# Designing a minibinder against a Nocardia wallacei DUF1048 protein

The target is a DUF1048 domain-containing protein from Nocardia wallacei.

Target sequence: MGIRDIVEGKREWRAHMARVKSLPSDYQIVYQEMQKYFFKVGPVELADGSLLSGVVDFFEEGVADGKGVMELIGDDVAAFCDDLIKDSPTYADIYQAAAREATPGTK

Starting binder: EIKILKEVMREELSDRGEDRLDVLIKIGKILKENPDKVEDKELKELLELFVEAVKGIDDDDDDDDADFAIFYAFRILLEIMKKIFGIQ

Structure prediction before any mutation:
């Protein structure tokens, strides 16, 4: 249902990006760094869209509180990202777990 | 078949130091170049969607369309992994 509807998926993505572009420029710069970081790490939580939408939710709260982006998340963007996904497996983790179950006794 | 797909994913996902975006592109190219012998209709549809998503990533632009393609490829890949490895 949802995964096969690329047109609806694009519409949802554009709505998400419109929220990002409504943020102050310092927040937009950091958001792009975070998005690129998550695309490199590949946390499974990325797949349902809640990770990225949650970042925007959090940033909107920081803007409403009158905070600068570095005041909100600190000066180490990668460390903040790691904390957000610390309980989320990566695609590599999922593969390794599945491989272990398929051949538990070979080692 | 599914066995071939498992071998391809094992090699590409196990390659340390490689960017996940580059892995997605490599998997997409391998899937496109290997004739589809898959009998599972749902898996076949997922593989076709994945190849289409990866085509969007091949653009070197950082525009919204390329970023969507990456995001969508991750969503499809998770469903493919669930089908291939029997997860969930």
């Amino acid at each position: 249902m949802g995964i096969r509807d690329i047109v609806e998926g694009k519409r949802e993505w554009r709505a998400h990006m419109a929220r990002v572009k409504s943020l102050p420029s310092d927040y937009q710069i950091v958001y792009q760094e975070m998005q690129k970081y998550f695309f490199k790490v590949g946390p499974v939580e990325l797949a349902d869209g809640s990770l990225l939408s949650g970042v925007v939710d959090f940033f909107e709260e920081g803007v409403a509180d009158g905070k600068g982006v570095m005041e909100l998340i600190g000066d180490d963007v990668a460390a903040f990202c790691d904390d957000l996904i610390k309980d989320s497996p990566t695609y590599a983790d999922i593969y390794q777990a599945a491989a272990r179950e398929a051949t538990p006794g070979t080692k | 078949e599914i066995k071939i797909l498992k071998e391809v994913m094992r090699e590409e996902l196990s390659d340390r130091g490689e960017d996940r975006l580059d892995v997605l592109i490599k998997i997409g190219k391998i899937l496109k170049e290997n004739p589809d012998k898959v009998e599972d209709k749902e898996l076949k549809e997922l593989l076709e969607l994945f190849v289409e998503a990866v085509k969007g990533i091949d653009d070197d632009d950082d525009d919204d369309d390329a970023d969507f393609a990456i995001f969508y490829a991750f969503r499809i890949l998770l469903e493919i992994m669930k089908k291939i490895f029997g997860i969930q």

Nothing here is measured: every structure and every effect on binding is a computed prediction.

## The edges of the interface

Step 1 makes the swap E79S in the binder's helix 4, and predicted binding is unchanged. The glutamate rests against target I3, while the shorter serine finds no lasting partner. Binder E45 also loses its salt bridge to target R4, so this edge seems to have some slack. The starting design remains the current lead.

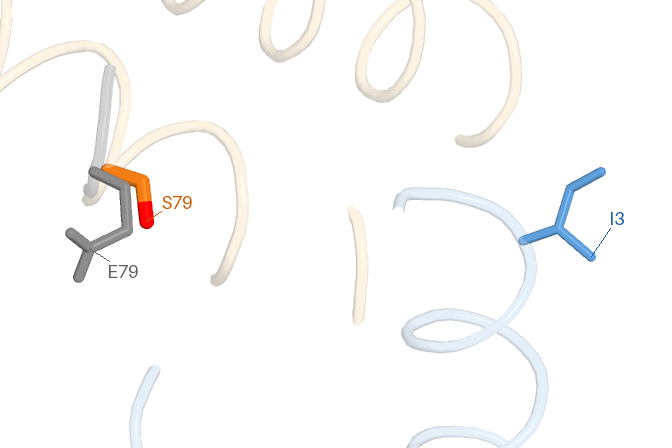
E79S beside target I3, with the old side chain in gray, the new one in orange and the target in blue. Only one of the repeated predictions is pictured each time, with dashes for its possible hydrogen bonds; the discussion ignores those that don't recur across predictions.

Step 2 tries D19Q in the loop before helix 2, which ranks about the same. Neutral glutamine gives up the aspartate's contact with target K40, while binder K6 and M9 pick up target Y95. The loss and the gains may offset each other, and D19 stays.

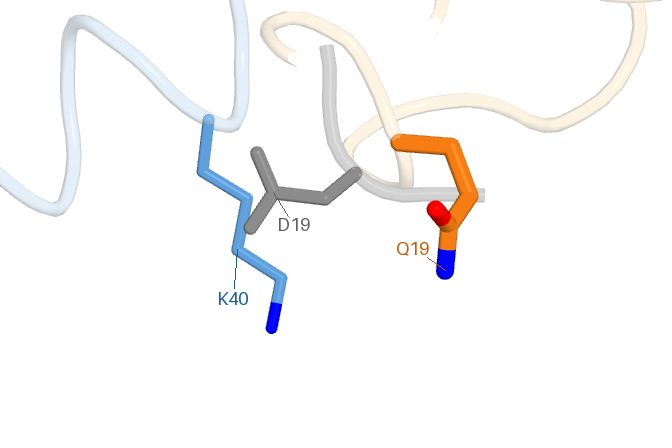
D19Q shown with target K40.

## The aromatic face of helix 4

With Y72W in step 3, predicted affinity holds level. The tyrosine hydrogen-bonds to the backbone of target I3 and lies against I3 and I6. Tryptophan drops that bond but spreads its larger ring as far as target G9, apparently an even trade. The swap is not kept.

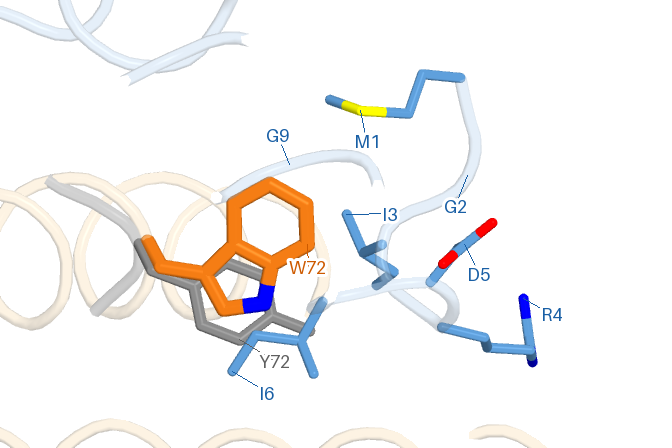
Y72W among the target's N-terminal residues, including I3, I6 and G9.

Step 4, F74Y, makes no real difference to the ranking. Binder F74 sits among target F39, G42, L46 and Y91, with a backbone hydrogen bond to Y91. Tyrosine keeps all of this and adds a hydrogen bond to the backbone of F39, which may only repay the cost of taking a hydroxyl out of water. The current lead keeps phenylalanine.

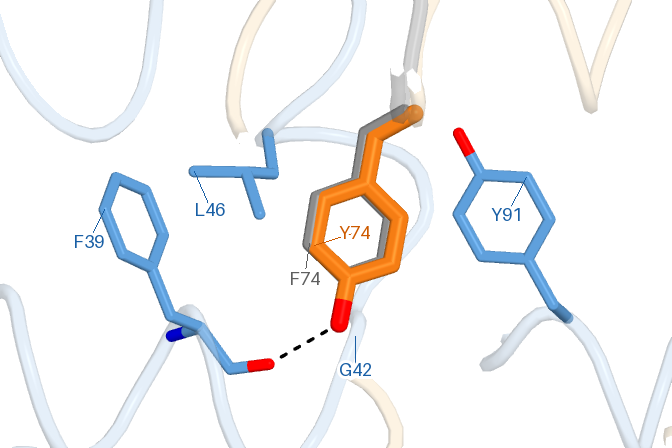
F74Y surrounded by target F39, G42, L46 and Y91.

## Helix 1, helix 2 and the surface around target Y91

Step 5 pairs M9F in helix 1 with E18A in the following loop, and the design comes out ahead in the prediction. Neither old residue holds a steady contact, and the new ones only graze the target, F9 at Y95 and A18 at K40. Binder R16 gains a hydrogen bond to target Q96, so the benefit may come indirectly from how this segment settles. Neither swap can be credited alone, and both enter the current lead.

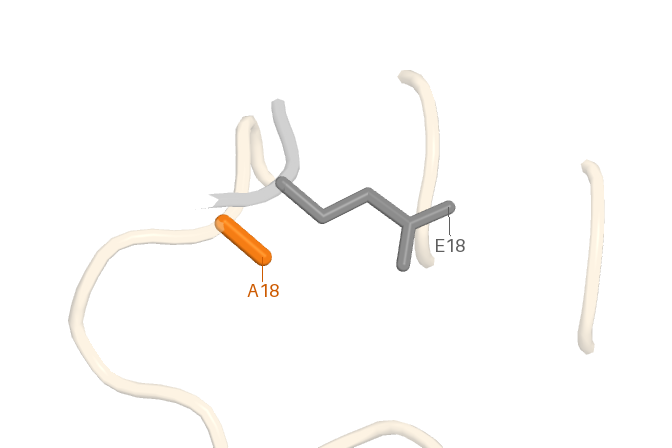
E18A, with no target residue near enough to be drawn.

In step 6, F68I and F74M, both in helix 4, rank far worse. In the current lead, F68 covers target I6, G9, K10 and W13, and F74 fills the site between target F39 and Y91. The variant cannot be placed reliably on the target. Both replacements are hydrophobic, so the likely loss is the broad, flat surface of one or both rings. Both are discarded.

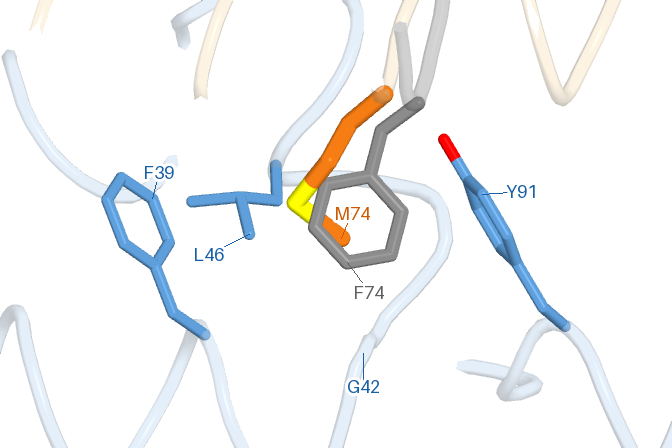
F74M with target F39, G42, L46 and Y91.

Step 7 combines R20L in helix 2 with F74D, and predicted affinity falls. Binder R20 lies along target K40, V41 and G42 and shares a main-chain hydrogen bond with K40. The variant has no trustworthy binding geometry to compare. A carboxylate in the nonpolar site at position 74 is a plausible cause, but its effect cannot be separated from that of R20L. Neither is retained.

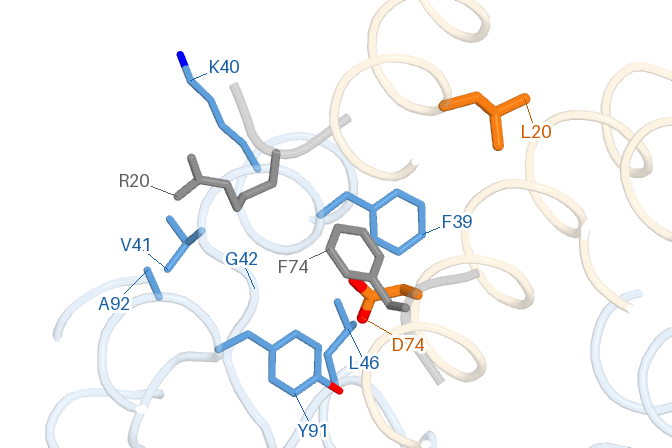
F74D and R20L near target F39, K40, V41, G42, L46 and Y91.

Step 8 brings R10A and L13F into helix 1, leaving predicted binding where it was. Both positions touch target Y95 before and after, and the phenylalanine also reaches target Y91 and A92. The wider contact earns no advantage in this pairing, so R10 and L13 stay.

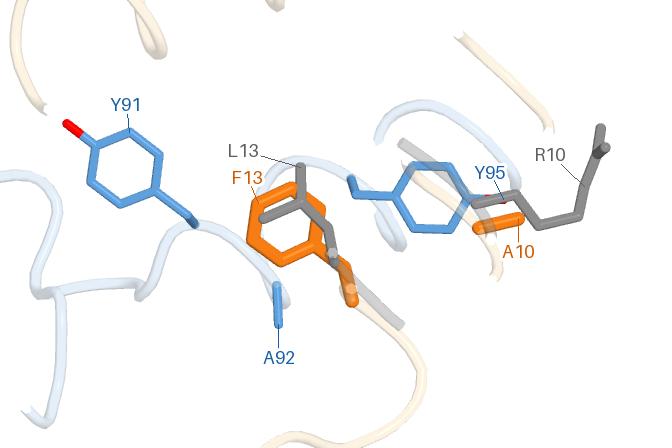
L13F and R10A beside target Y91, A92 and Y95.

The swap in step 9, M81W in helix 4, is predicted to diminish binding. Flexible methionine fits among target Y91, I94 and Y95, whereas tryptophan leaves Y91 and reaches A98. Binder L77 also loses target Y91, and binder R10 and F85 lose Y95. The rigid indole probably disturbs its neighbours' packing, and M81 is kept.

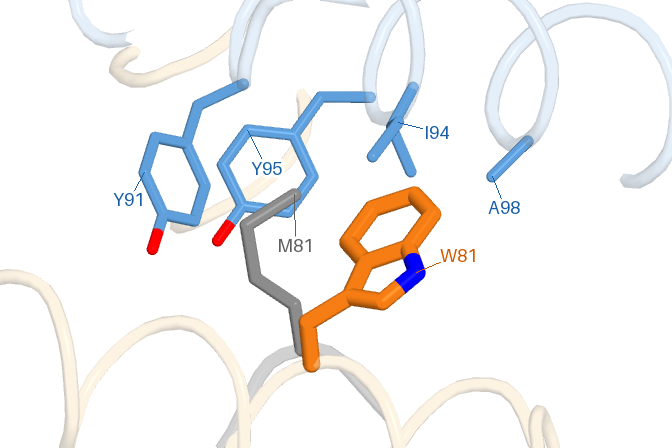
M81W with target Y91, I94, Y95 and A98.

Step 10 tests D19R with F74W, and the pair ranks level with the current lead. Arginine only brushes target K40, a like charge, where aspartate rests against it. Tryptophan keeps the packing partners of F74, adds target V41, and hydrogen-bonds to the F39 backbone in place of Y91. The binder shifts as well: its K26 and E33 reach target Y91 and Y95, while its R16 lets go of D93 and Q96. With no net gain, neither swap carries forward.

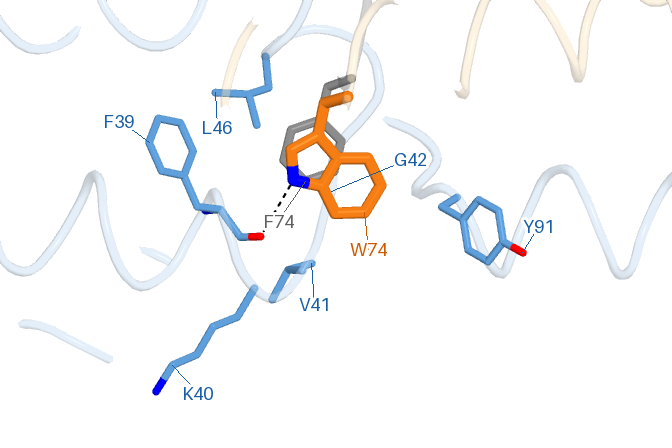
F74W among target F39, K40, V41, G42, L46 and Y91.

## Backbone contacts at target A47 and I3

Step 11 introduces R75M in helix 4 and G86L in the C-terminal loop, and predicted binding is sharply reduced. Binder R75 leans on target A47 and hydrogen-bonds to its backbone, a bond that a methionine side chain cannot donate. G86 has no regular target partner, but glycine may permit a turn that leucine resists. The modelled complex is too uncertain to distinguish these explanations, and both swaps are dropped.

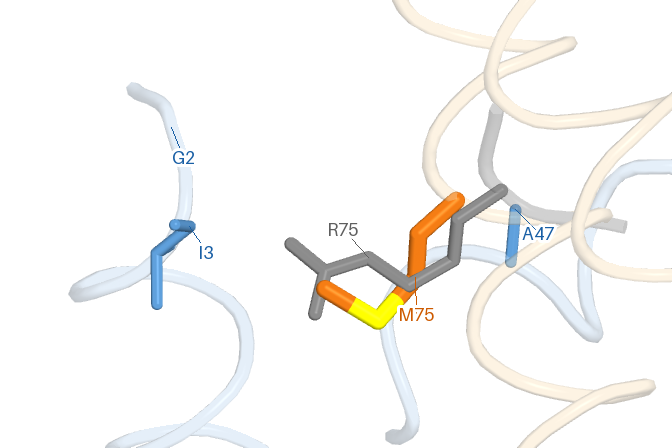
R75M with target G2, I3 and A47.

In step 12, E42H in helix 3 plus Y72P comes out far behind in the prediction. Binder E42 hardly reaches target R4, while Y72 engages target I3 and I6. No dependable arrangement emerges for the variant. Proline is the likelier culprit, since it removes the ring and tends to break a helix, although this step does not isolate it. The current lead stands.

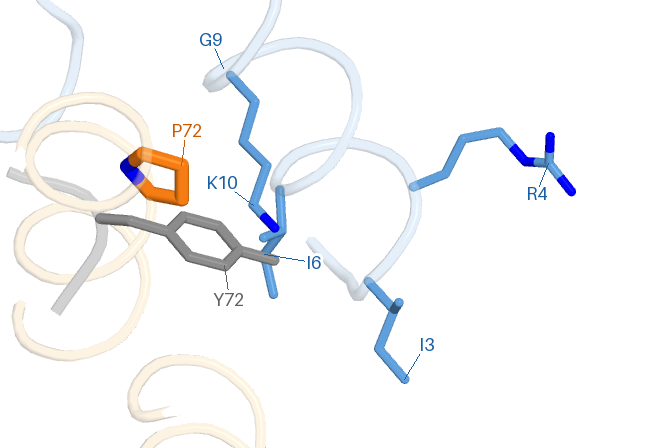
Y72P near target I3, R4, I6, G9 and K10.

## The patch around target F39

Step 13 is R20M alone, and predicted affinity rises substantially. Methionine preserves the main-chain hydrogen bond to target K40 and the packing along K40, V41 and G42, and it also reaches Y91. Elsewhere, binder F9 settles onto target Y95 and binder R75 forms a salt bridge with target E12, while binder I87 loses target A98.

A flexible, uncharged chain plausibly suits this largely nonpolar patch better than a positive charge next to a lysine. Leucine is uncharged too, but it was only tested alongside F74D. M20 joins the current lead.

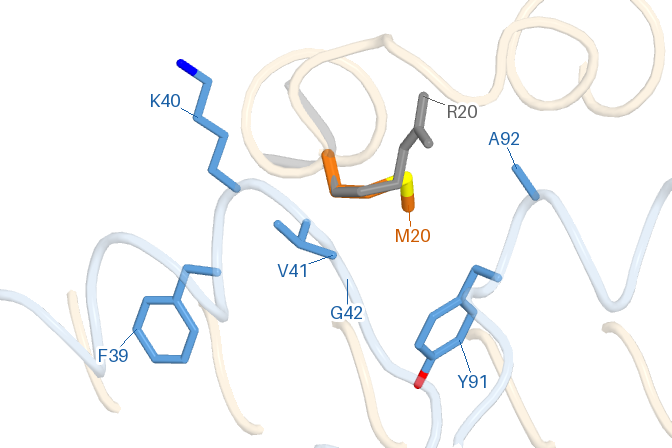
R20M with target F39, K40, V41, G42, Y91 and A92.

Step 14 makes two helix 4 swaps, F71V and F85Y, which together are predicted to boost binding. The smaller valine keeps target W13 and touches F39 in place of G49, while position 85 keeps target Y95 and A98. Binder L21 gains a main-chain hydrogen bond with target F39, binder D64 gains a backbone hydrogen bond to W13, and binder S14 meets Y95. The R75 salt bridge and the contact between F74 and target G42 disappear.

Less bulk at position 71 may let the binder seat more closely, though Y85 could contribute too. Both swaps go into the current lead.

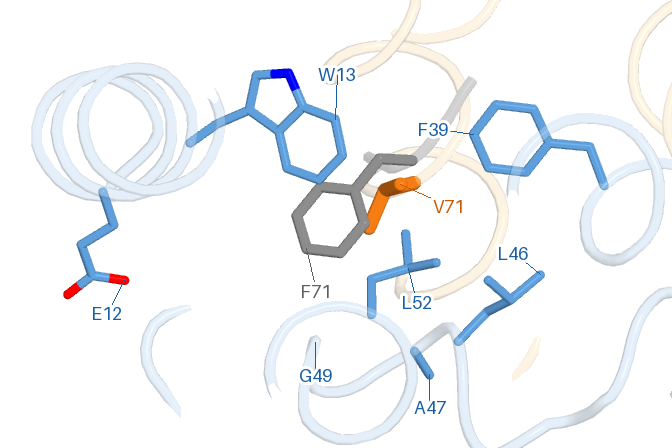
F71V amid target residues including W13, F39, L46 and G49.

Step 15, F74H, ranks far worse. Histidine keeps target L46 and Y91 and adds hydrogen bonds to Y91 and the F39 backbone. However, it no longer packs against F39, and the bond between binder L21 and F39 is lost. Since tyrosine was tolerated in an earlier lead, the trouble seems to be a smaller, more polar ring, for which extra hydrogen bonds do not compensate. F74 stays.

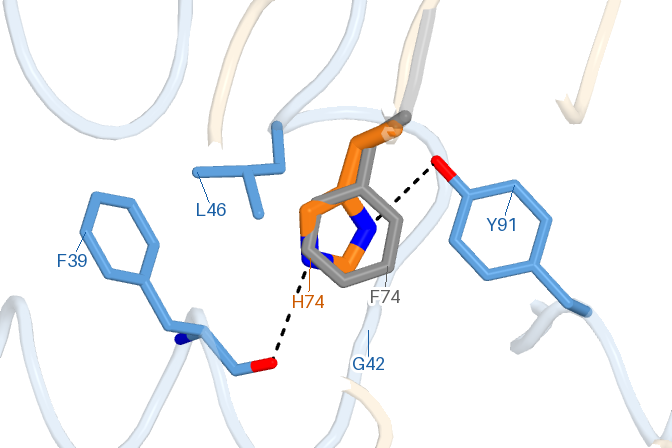
F74H with target F39, G42, L46 and Y91.

Step 16 couples L49I in helix 3 with F74L, and predicted binding is reduced. Position 49 moves from a faint touch on target R4 to contact with target M1. Leucine at 74 holds target L46 and Y91 but, like histidine, misses F39. That fits a need for a large ring here, although L49I may share the blame. Neither swap is adopted.

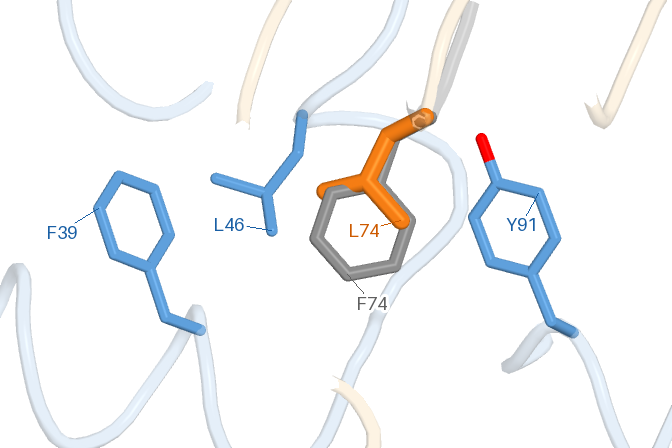
F74L beside target F39, L46 and Y91.

## The whole interface

The best design is the one from step 14, carrying M9F, E18A, R20M, F71V and F85Y. It ranks far better than the starting binder, and its interface is predicted with confidence.

Final binder: EIKILKEVFREELSDRGADMLDVLIKIGKILKENPDKVEDKELKELLELFVEAVKGIDDDDDDDDADFAIVYAFRILLEIMKKIYGIQ

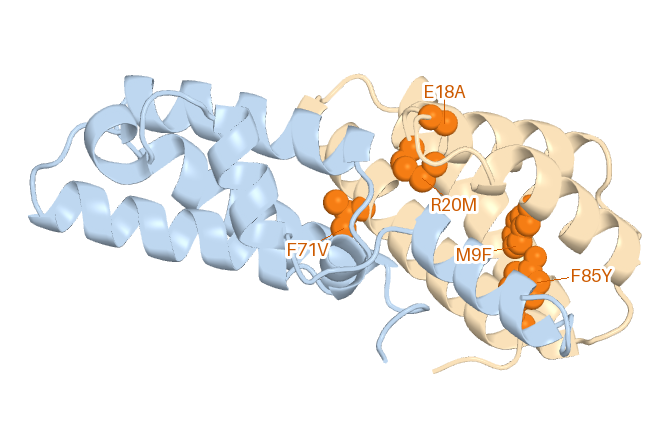
The final complex, with the target in pale blue, the binder in pale orange and the side chains that differ from the start as orange spheres.

The predictions favor a binder that lays a hydrophobic face of helix 4 across the target. Binder F68 and Y72 cover the stretch from target I3 to W13, and F74 spans target F39, L46 and Y91. Position 74 does best with a large aromatic ring: phenylalanine suffices, and tyrosine or tryptophan (the latter tested with D19R) brings no gain. Methionine is preferred over arginine at binder position 20 and over tryptophan at 81. V71 with Y85, and F9 with A18, are favored as pairs.

Polar contacts frame this core in the model. Binder M20 and L21 pair with the backbone of target K40 and F39, and binder R75 bonds to the backbone of A47. Binder R16, E45, D64 and D65 form salt bridges with target D93, R4, K21 and R14, respectively.

The predictions argue against histidine at 74 and tryptophan at 81. On the weaker evidence of paired swaps, they also disfavor an aliphatic or charged residue at 74, losing the ring at 68, proline at 72, and replacing R75 and G86 together. Added hydrogen bonds are no substitute for keeping the packing against target F39 and Y91.